# Reshaping a nanobody against a DUF4911 domain protein

The starting design was a 121-residue nanobody, modelled against a mostly helical surface of a DUF4911 domain-containing protein from Desulfatibacillum. It sat with its framework and all three CDR loops touching the target.

Target sequence: MECNLHKYRVDPREIHFIRFIMEACDHVAVVSTIDVKSGLISLSVPPDREEEAEEIMNSLGRSMFLDKLEDREQTP

Starting nanobody: QVQLVESGGGLVQAGGSLRLSCAASGRAFSIPAMGWFRQAPGKEREFVAVVNASGDKTDYAHSVKGRFTISRDNAKNTVYLQMNSLKPEDTAVYYCAVLASSYGGSAYFYWGQGTQVTVSS

Structure prediction before any mutation:
Amino acid sequence: MECNLHKYRVDPREIHFIRFIMEACDHVAVVSTIDVKSGLISLSVPPDREEEAEEIMNSLGRSMFLDKLEDREQTP
Amino acid sequence: QVQLVESGGGLVQAGGSLRLSCAASGRAFSIPAMGWFRQAPGKEREFVAVVNASGDKTDYAHSVKGRFTISRDNAKNTVYLQMNSLKPEDTAVYYCAVLASSYGGSAYFYWGQGTQVTVSS
Repeated sequence: MECNLHKYRVDPREIHFIRFIMEACDHVAVVSTIDVKSGLISLSVPPDREEEAEEIMNSLGRSMFLDKLEDREQTP
Repeated sequence: QVQLVESGGGLVQAGGSLRLSCAASGRAFSIPAMGWFRQAPGKEREFVAVVNASGDKTDYAHSVKGRFTISRDNAKNTVYLQMNSLKPEDTAVYYCAVLASSYGGSAYFYWGQGTQVTVSS
């Protein structure tokens, strides 16, 4: 199964919380830290969980610094 | 559809203790996580502690580990923060945060209005 990657820039102090939340939601996304100092992370999301993961991140973004980075368009 | 009510804040001297409570009410199918954040004047809101649904997994900000304890009572849908050995730098508005889902719906974060904790030297 191919997962899609979504990059975010977040407050580095919130990475633990974001990871905890995704795991608590039946592992809706796997969070990888790309650069802890700048708060760069990626979410690996199964295709059938994309809407759920996006809604959680959007909800978090209303209350904390969380900037979704624009993905480059990819073709197989 | 979830309302959060924090309580337990106040003024305390350094070295003292406080216990914060946050009751979640309304219609929820599940509450996978409950936690606390804080915001001091002129600073950004920061993570303090979080606990999962069963209460068996927790995480803490490094600055409070060993002094603060998070717990939850699922019969009351209430999360607690026991704060011991308080320091002036713990002075902040403390916000309850919960992740809740409705039956058949998506999970959303809900935030309380905050309770003031002031630690004097």

Residues are numbered sequentially along each chain, with no antibody numbering scheme. Every structure, gain, loss and neutral result here was computed, not measured.

The nanobody's CDR2 residues V50, N52, K57 and D59 gathered around target F20, while framework F37 and F47 lay against target F17. In CDR3, L99 and F109 covered target I21, and F109 also reached F17, S59 and L60. At the edge, framework E44 formed a salt bridge with target R13.

All substitutions were in the nanobody, and each mutant was compared with the working design, the best one up to that point.

## K57M + L99F + F109K

This mutant ranked far worse. Originally, K57 in CDR2 rested on target F20, while L99 and F109 in CDR3 shared target I21. The mutant could not be placed reliably. Lysine at 109 may have been a poor match for a hydrophobic patch, but the three effects could not be separated.

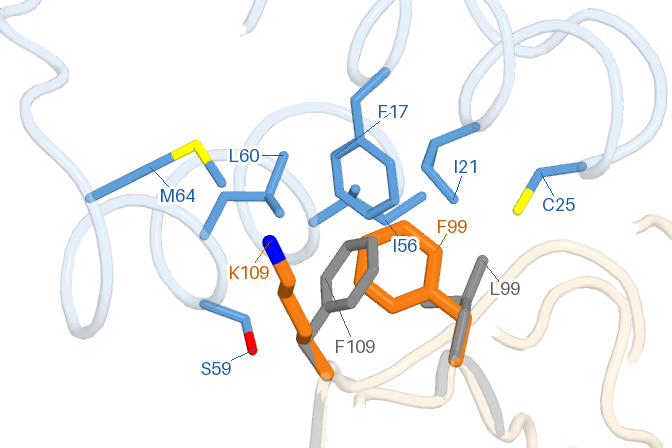
F109K and L99F laid onto the earlier pose near target F17, I21 and L60, with old side chains gray, new ones orange and target residues blue. Dashes in these pictures mark polar contacts in a single prediction; the discussion ignores those that don't recur across predictions.

## A107I + Y108D

The pair was predicted to be beneficial and entered the working design. Both CDR3 residues had only grazed the target. I107 now packed against target E55 and I56, with a backbone hydrogen bond to E55. D108 hydrogen-bonded to target S59 and formed a salt bridge with R62. More nonpolar surface and a complementary charge plausibly both helped, though neither was tested alone.

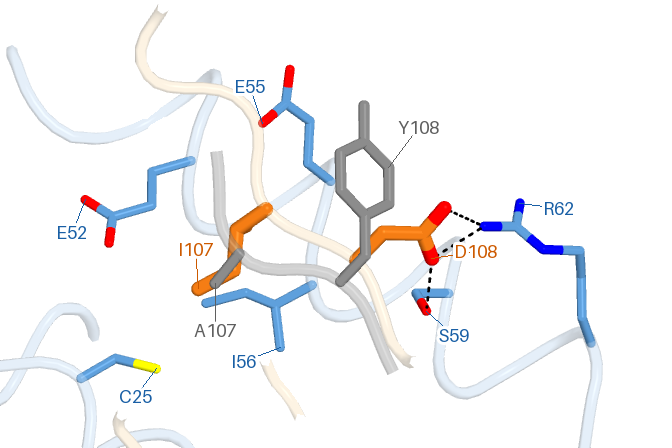
A107I and Y108D beside target E55, I56, S59 and R62.

## D59N + L99F + F109R

Predicted affinity was far lower. In the working design, D59 of CDR2 hydrogen-bonded to target H16, and CDR3's L99 and F109 lay against target I21. No dependable pose emerged for the mutant. Like the first mutant, it combined an aromatic at 99 with a positive charge at 109, and either could have upset the hydrophobic center.

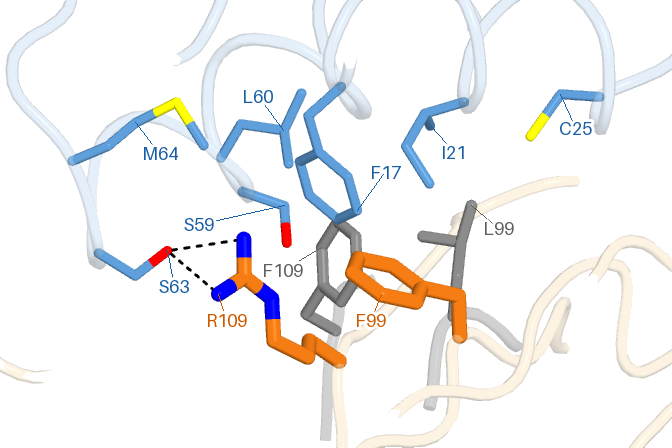
F109R and L99F near target F17, I21, C25 and L60.

## K57L + T58I + D59Y

These substitutions brought a large predicted loss. The three neighboring CDR2 residues had bordered target F20, T58 only lightly, with D59 also bonded to target H16. The mutant's placement was too uncertain to interpret, but making this stretch more hydrophobic had not paid off.

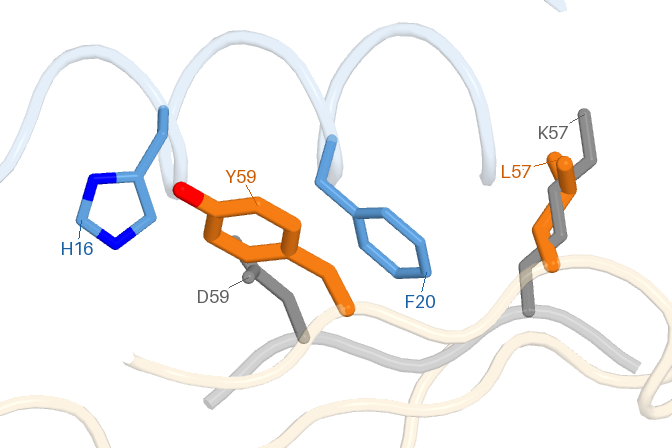
D59Y and K57L beside target H16 and F20.

## N52F

On its own, N52F was predicted to be strongly deleterious. The asparagine in CDR2 had packed against target F20, and with phenylalanine there was no trustworthy pose. Two aromatic rings can stack well, but this spot may have lacked room for a second.

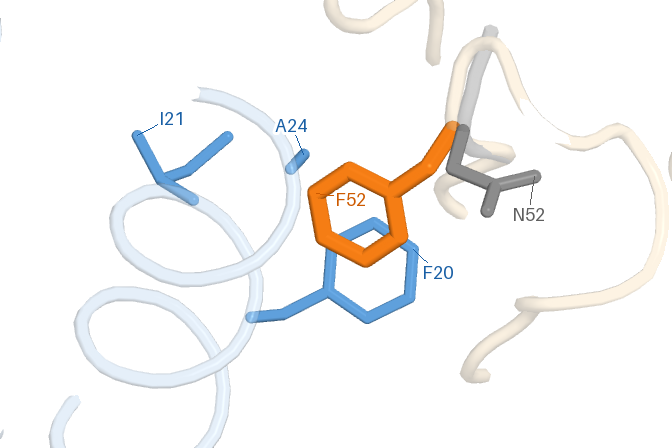
N52F laid onto the earlier pose near target F20, I21 and A24.

## T58G

T58G underperformed in silico. This CDR2 position brushed target F20 both before and after, so the contacts did not explain the loss. Glycine may have loosened the strand supporting its neighbors.

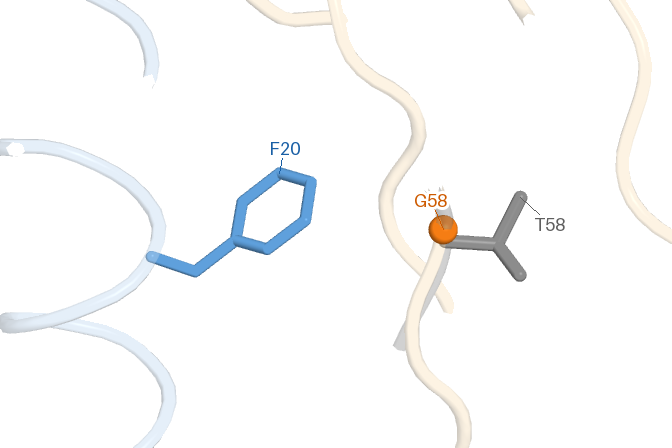
T58G near target F20.

## V50M + D59G + S106N

The combination ranked much worse. In CDR2, V50 had touched target F17 and F20, and D59 target H16 and F20, while CDR3's S106 skimmed target E55. The model found no convincing arrangement afterward. Crowding by methionine and removal of the aspartate side chain were both possible causes.

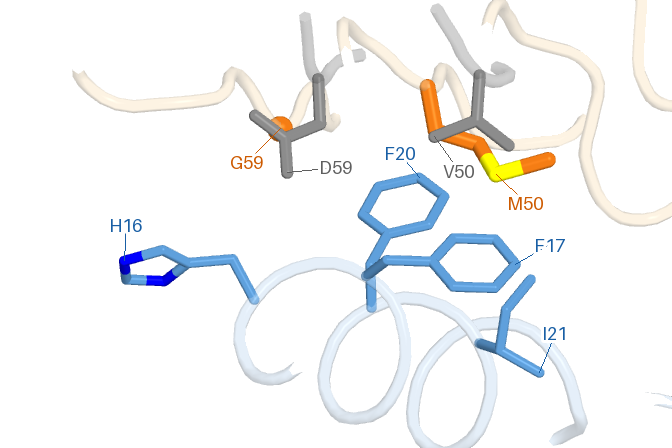
V50M and D59G near target H16, F17 and F20.

## V51F + S106H + F109L

A large predicted loss followed. In CDR3, H106 turned a glancing contact with target E55 into packing and a hydrogen bond. L109 kept the backbone bond to target S59 but lost phenylalanine's packing on F17, I21 and L60. In CDR2, F51 gave up valine's faint contact with target F20. Position 51 usually points into a nanobody's core, so its new bulk may also have mattered.

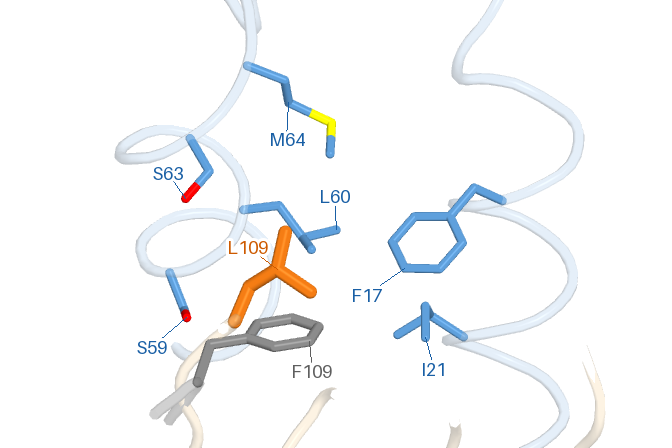
F109L near target F17, I21, S59 and L60.

## I107H + D108Y

This CDR3 pair ranked worse. H107 packed against target E52 and I56 but lacked isoleucine's backbone bond to E55. Restoring tyrosine at 108 reduced the hydrogen bond with target S59 and salt bridge with R62 to light touches, consistent with an acid being useful there.

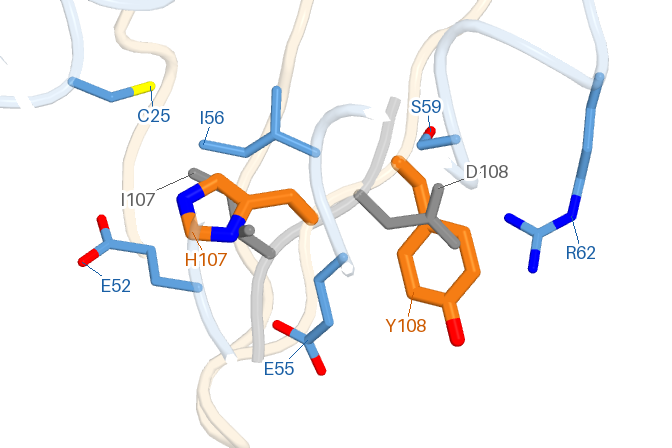
I107H and D108Y beside target E52, I56, S59 and R62.

## D59N

Predicted affinity was lower with D59N alone. The CDR2 asparagine still packed against target F20, but the hydrogen bond to target H16 disappeared, as did the backbone bond from nanobody I107 to target E55. Since the two side chains are similar in size, charge or hydrogen-bonding pattern probably made the difference.

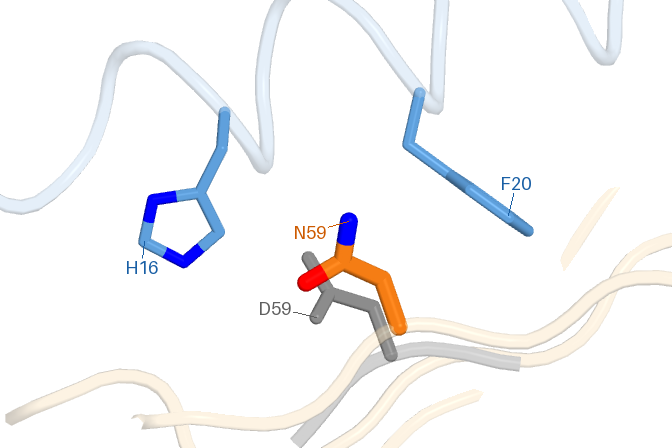
D59N beside target H16 and F20.

## S101R

S101R outperformed the working design in silico and was carried forward. The CDR3 serine had made no stable contact, whereas the longer, positively charged arginine formed a salt bridge with target E52. That pairing apparently outweighed the loss of I107's backbone bond to target E55.

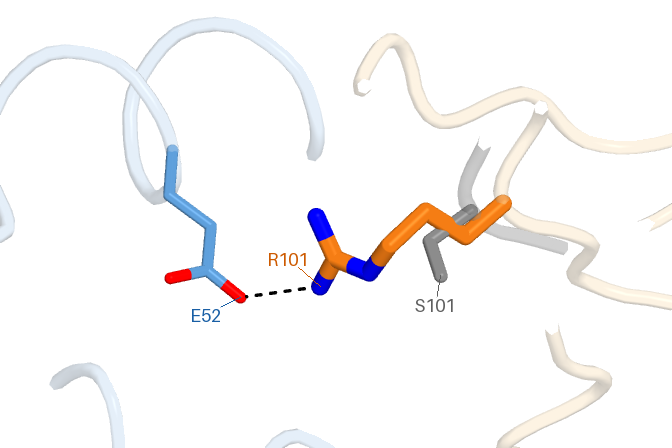
S101R beside target E52.

## A28I + A33V + F109L

Together these gave a predicted gain, and all three joined the working design. In CDR1, position 28 stayed clear of the target, while V33 packed against target F20 and I21, where alanine had only grazed I21. CDR3's L109 retained target L60 and the backbone bond to S59, but no longer packed on F17 or I21. Framework W111 gained a hydrogen bond to target S63, and D59 lost its bond to target H16.

F109L had also appeared in a much poorer mutant, so context mattered. Here V33 may have covered hydrophobic surface that the smaller leucine left open, although no substitution could be credited individually.

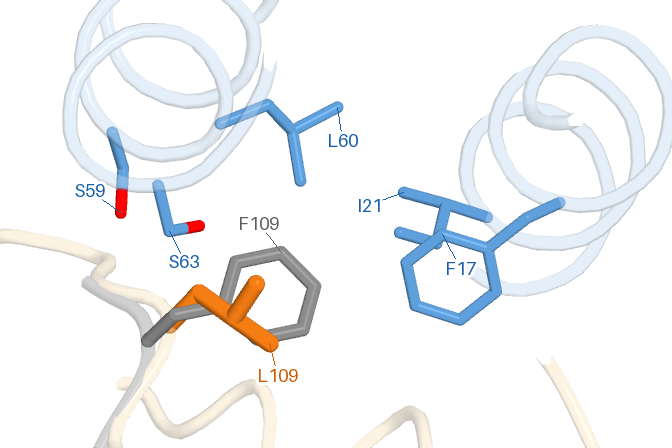
F109L with target F17, I21, S59, L60 and S63.

## T58I + L99W

This mutant underperformed badly in silico. CDR2's position 58 still only brushed target F20. In CDR3, L99 had lightly touched target I21 and C25, and tryptophan packed against I21 and L60. However, nanobody D59 lost its packing on target F20, and I107 on target E55, suggesting that the large ring disturbed the wider fit.

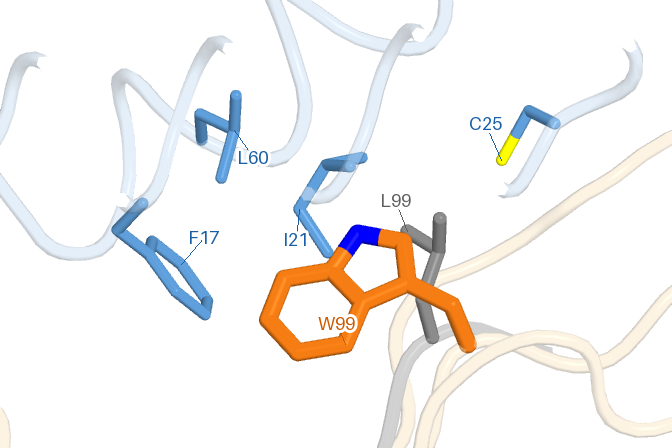
L99W near target I21, C25 and L60.

## L99Y

L99Y alone was predicted to be highly deleterious. The CDR3 tyrosine replaced leucine's light contacts with packing against target I21, C25, I56 and L60. Although D59 regained its bond to target H16, R101 lost its salt bridge to target E52, and P32 and I107 lost packing on target C25 and E55. The ring seemed to act as a wedge, gaining contacts at its neighbors' expense.

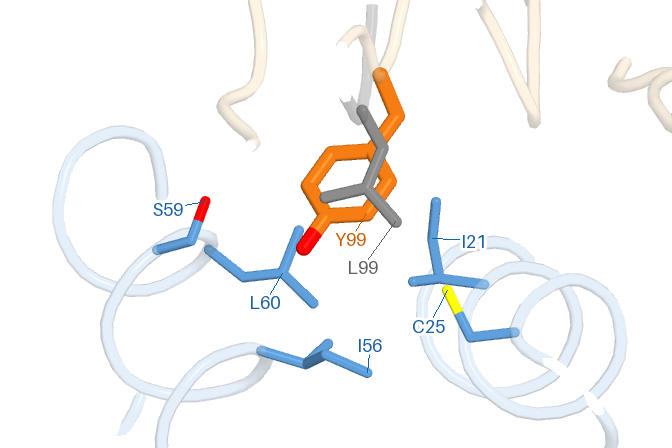
L99Y among target I21, C25, I56 and L60.

## V33T + L99Y + D108E

Predicted affinity fell sharply. In CDR1, T33 preserved valine's contacts with target F20 and I21. In CDR3, Y99 packed against target I21 and L60 and hydrogen-bonded to S59, while E108 kept the bridge to target R62 but lost the bond to S59. The whole pose shifted, breaking the salt bridges of nanobody E44 and R101. Given its result alone, L99Y was the likeliest contributor.

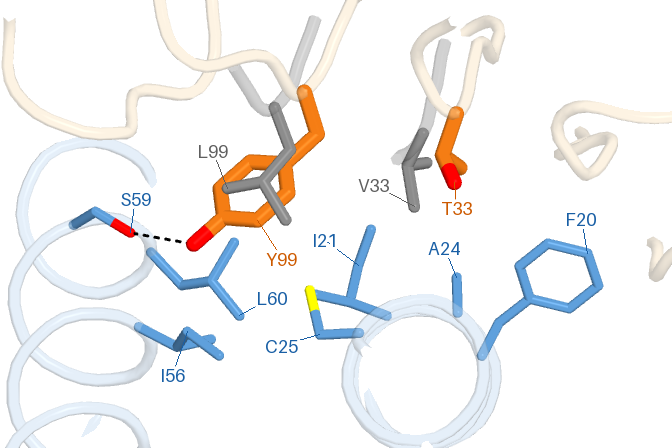
V33T and L99Y near target F20, I21, S59 and L60.

## V50Y + N52M + T58M

These CDR2 substitutions ranked far worse. Y50 kept valine's packing on target F17 and F20 and added hydrogen bonds to H16 and the backbone of H16 and F17. M52 extended beyond target F20 to E23 and A24, while position 58 remained marginal. Framework F47 lost its packing on target F17, perhaps through crowding, but the contacts alone did not account for so large a drop.

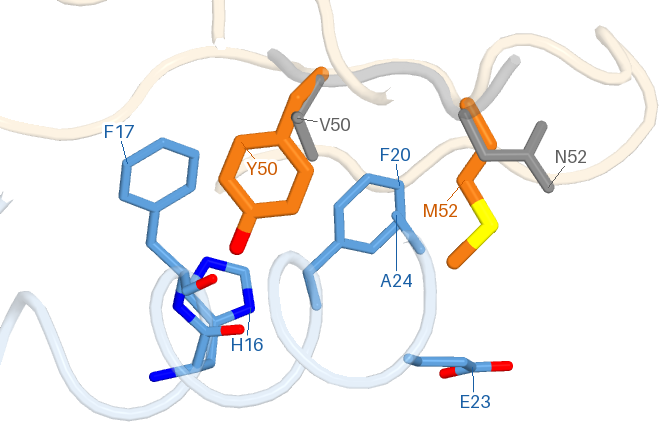
V50Y and N52M near target H16, F17, F20, E23 and A24.

## K57R + S102G

The pair was predicted to be neutral and was not kept. In CDR2, arginine retained lysine's packing on target F20 and added a salt bridge to target E23. CDR3's position 102 made no stable contact either way. Water competes for exposed charges, which may explain why the bridge brought no net benefit.

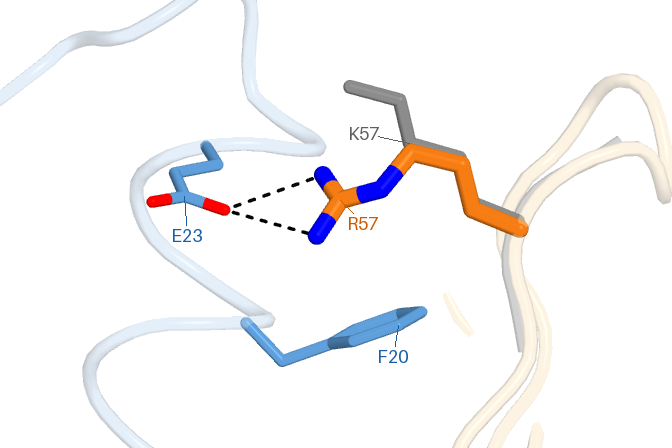
K57R beside target F20 and E23.

## F29S + K57R

This mutant ranked about the same, leaving the working design unchanged. Position 29 in CDR1 stayed off the target, and R57 again added a bridge to target E23 while resting on F20. Similar results with different partners suggested that K57R itself mattered little.

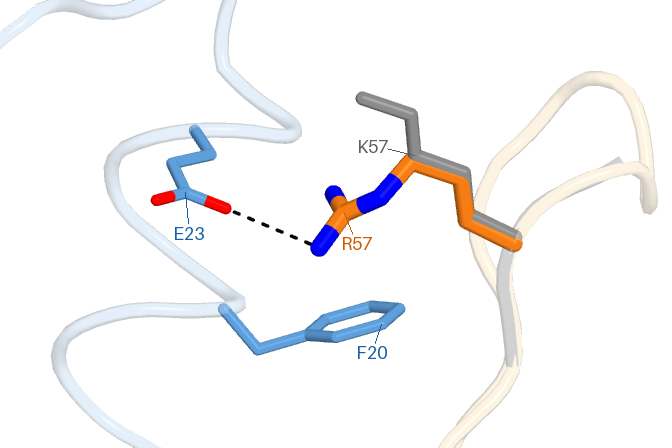
K57R with target F20 and E23.

## The final design

The best design carried A28I + A33V + S101R + A107I + Y108D + F109L. It ranked far better than the start, and its interface was predicted with confidence.

Final nanobody: QVQLVESGGGLVQAGGSLRLSCAASGRIFSIPVMGWFRQAPGKEREFVAVVNASGDKTDYAHSVKGRFTISRDNAKNTVYLQMNSLKPEDTAVYYCAVLARSYGGSIDLYWGQGTQVTVSS

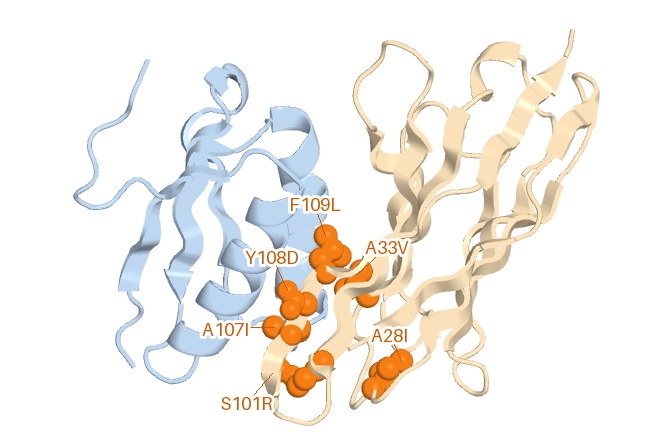
The final complex, with the target pale blue, the nanobody pale orange and side chains that differ from the start as orange spheres.

## What this target wants from a binder

The predictions favored close, uncrowded coverage of target F17, F20, I21, I56 and L60. Framework F37 and F47 covered F17, while V50, N52, K57 and D59 surrounded F20. Medium aliphatic side chains at 33, 107 and 109 completed the patch, though these arrived only in combinations.

Around that center, the predictions favored complementary charges: arginine at 101 for target E52, and aspartate at 108 for target R62 and S59. Framework E44 paired with target R13, and W111 with target S63. Aspartate was preferred to asparagine at 59, and threonine to glycine at 58, while lysine and arginine seemed interchangeable at 57.

Above all, the predictions argued against extra bulk in the center. Every mutant with an aromatic at 99 or a larger residue at 50 or 52 ranked far worse, with L99Y and N52F doing so alone. Positive charge at 109 also looked risky, although it was only tried alongside L99F and another substitution.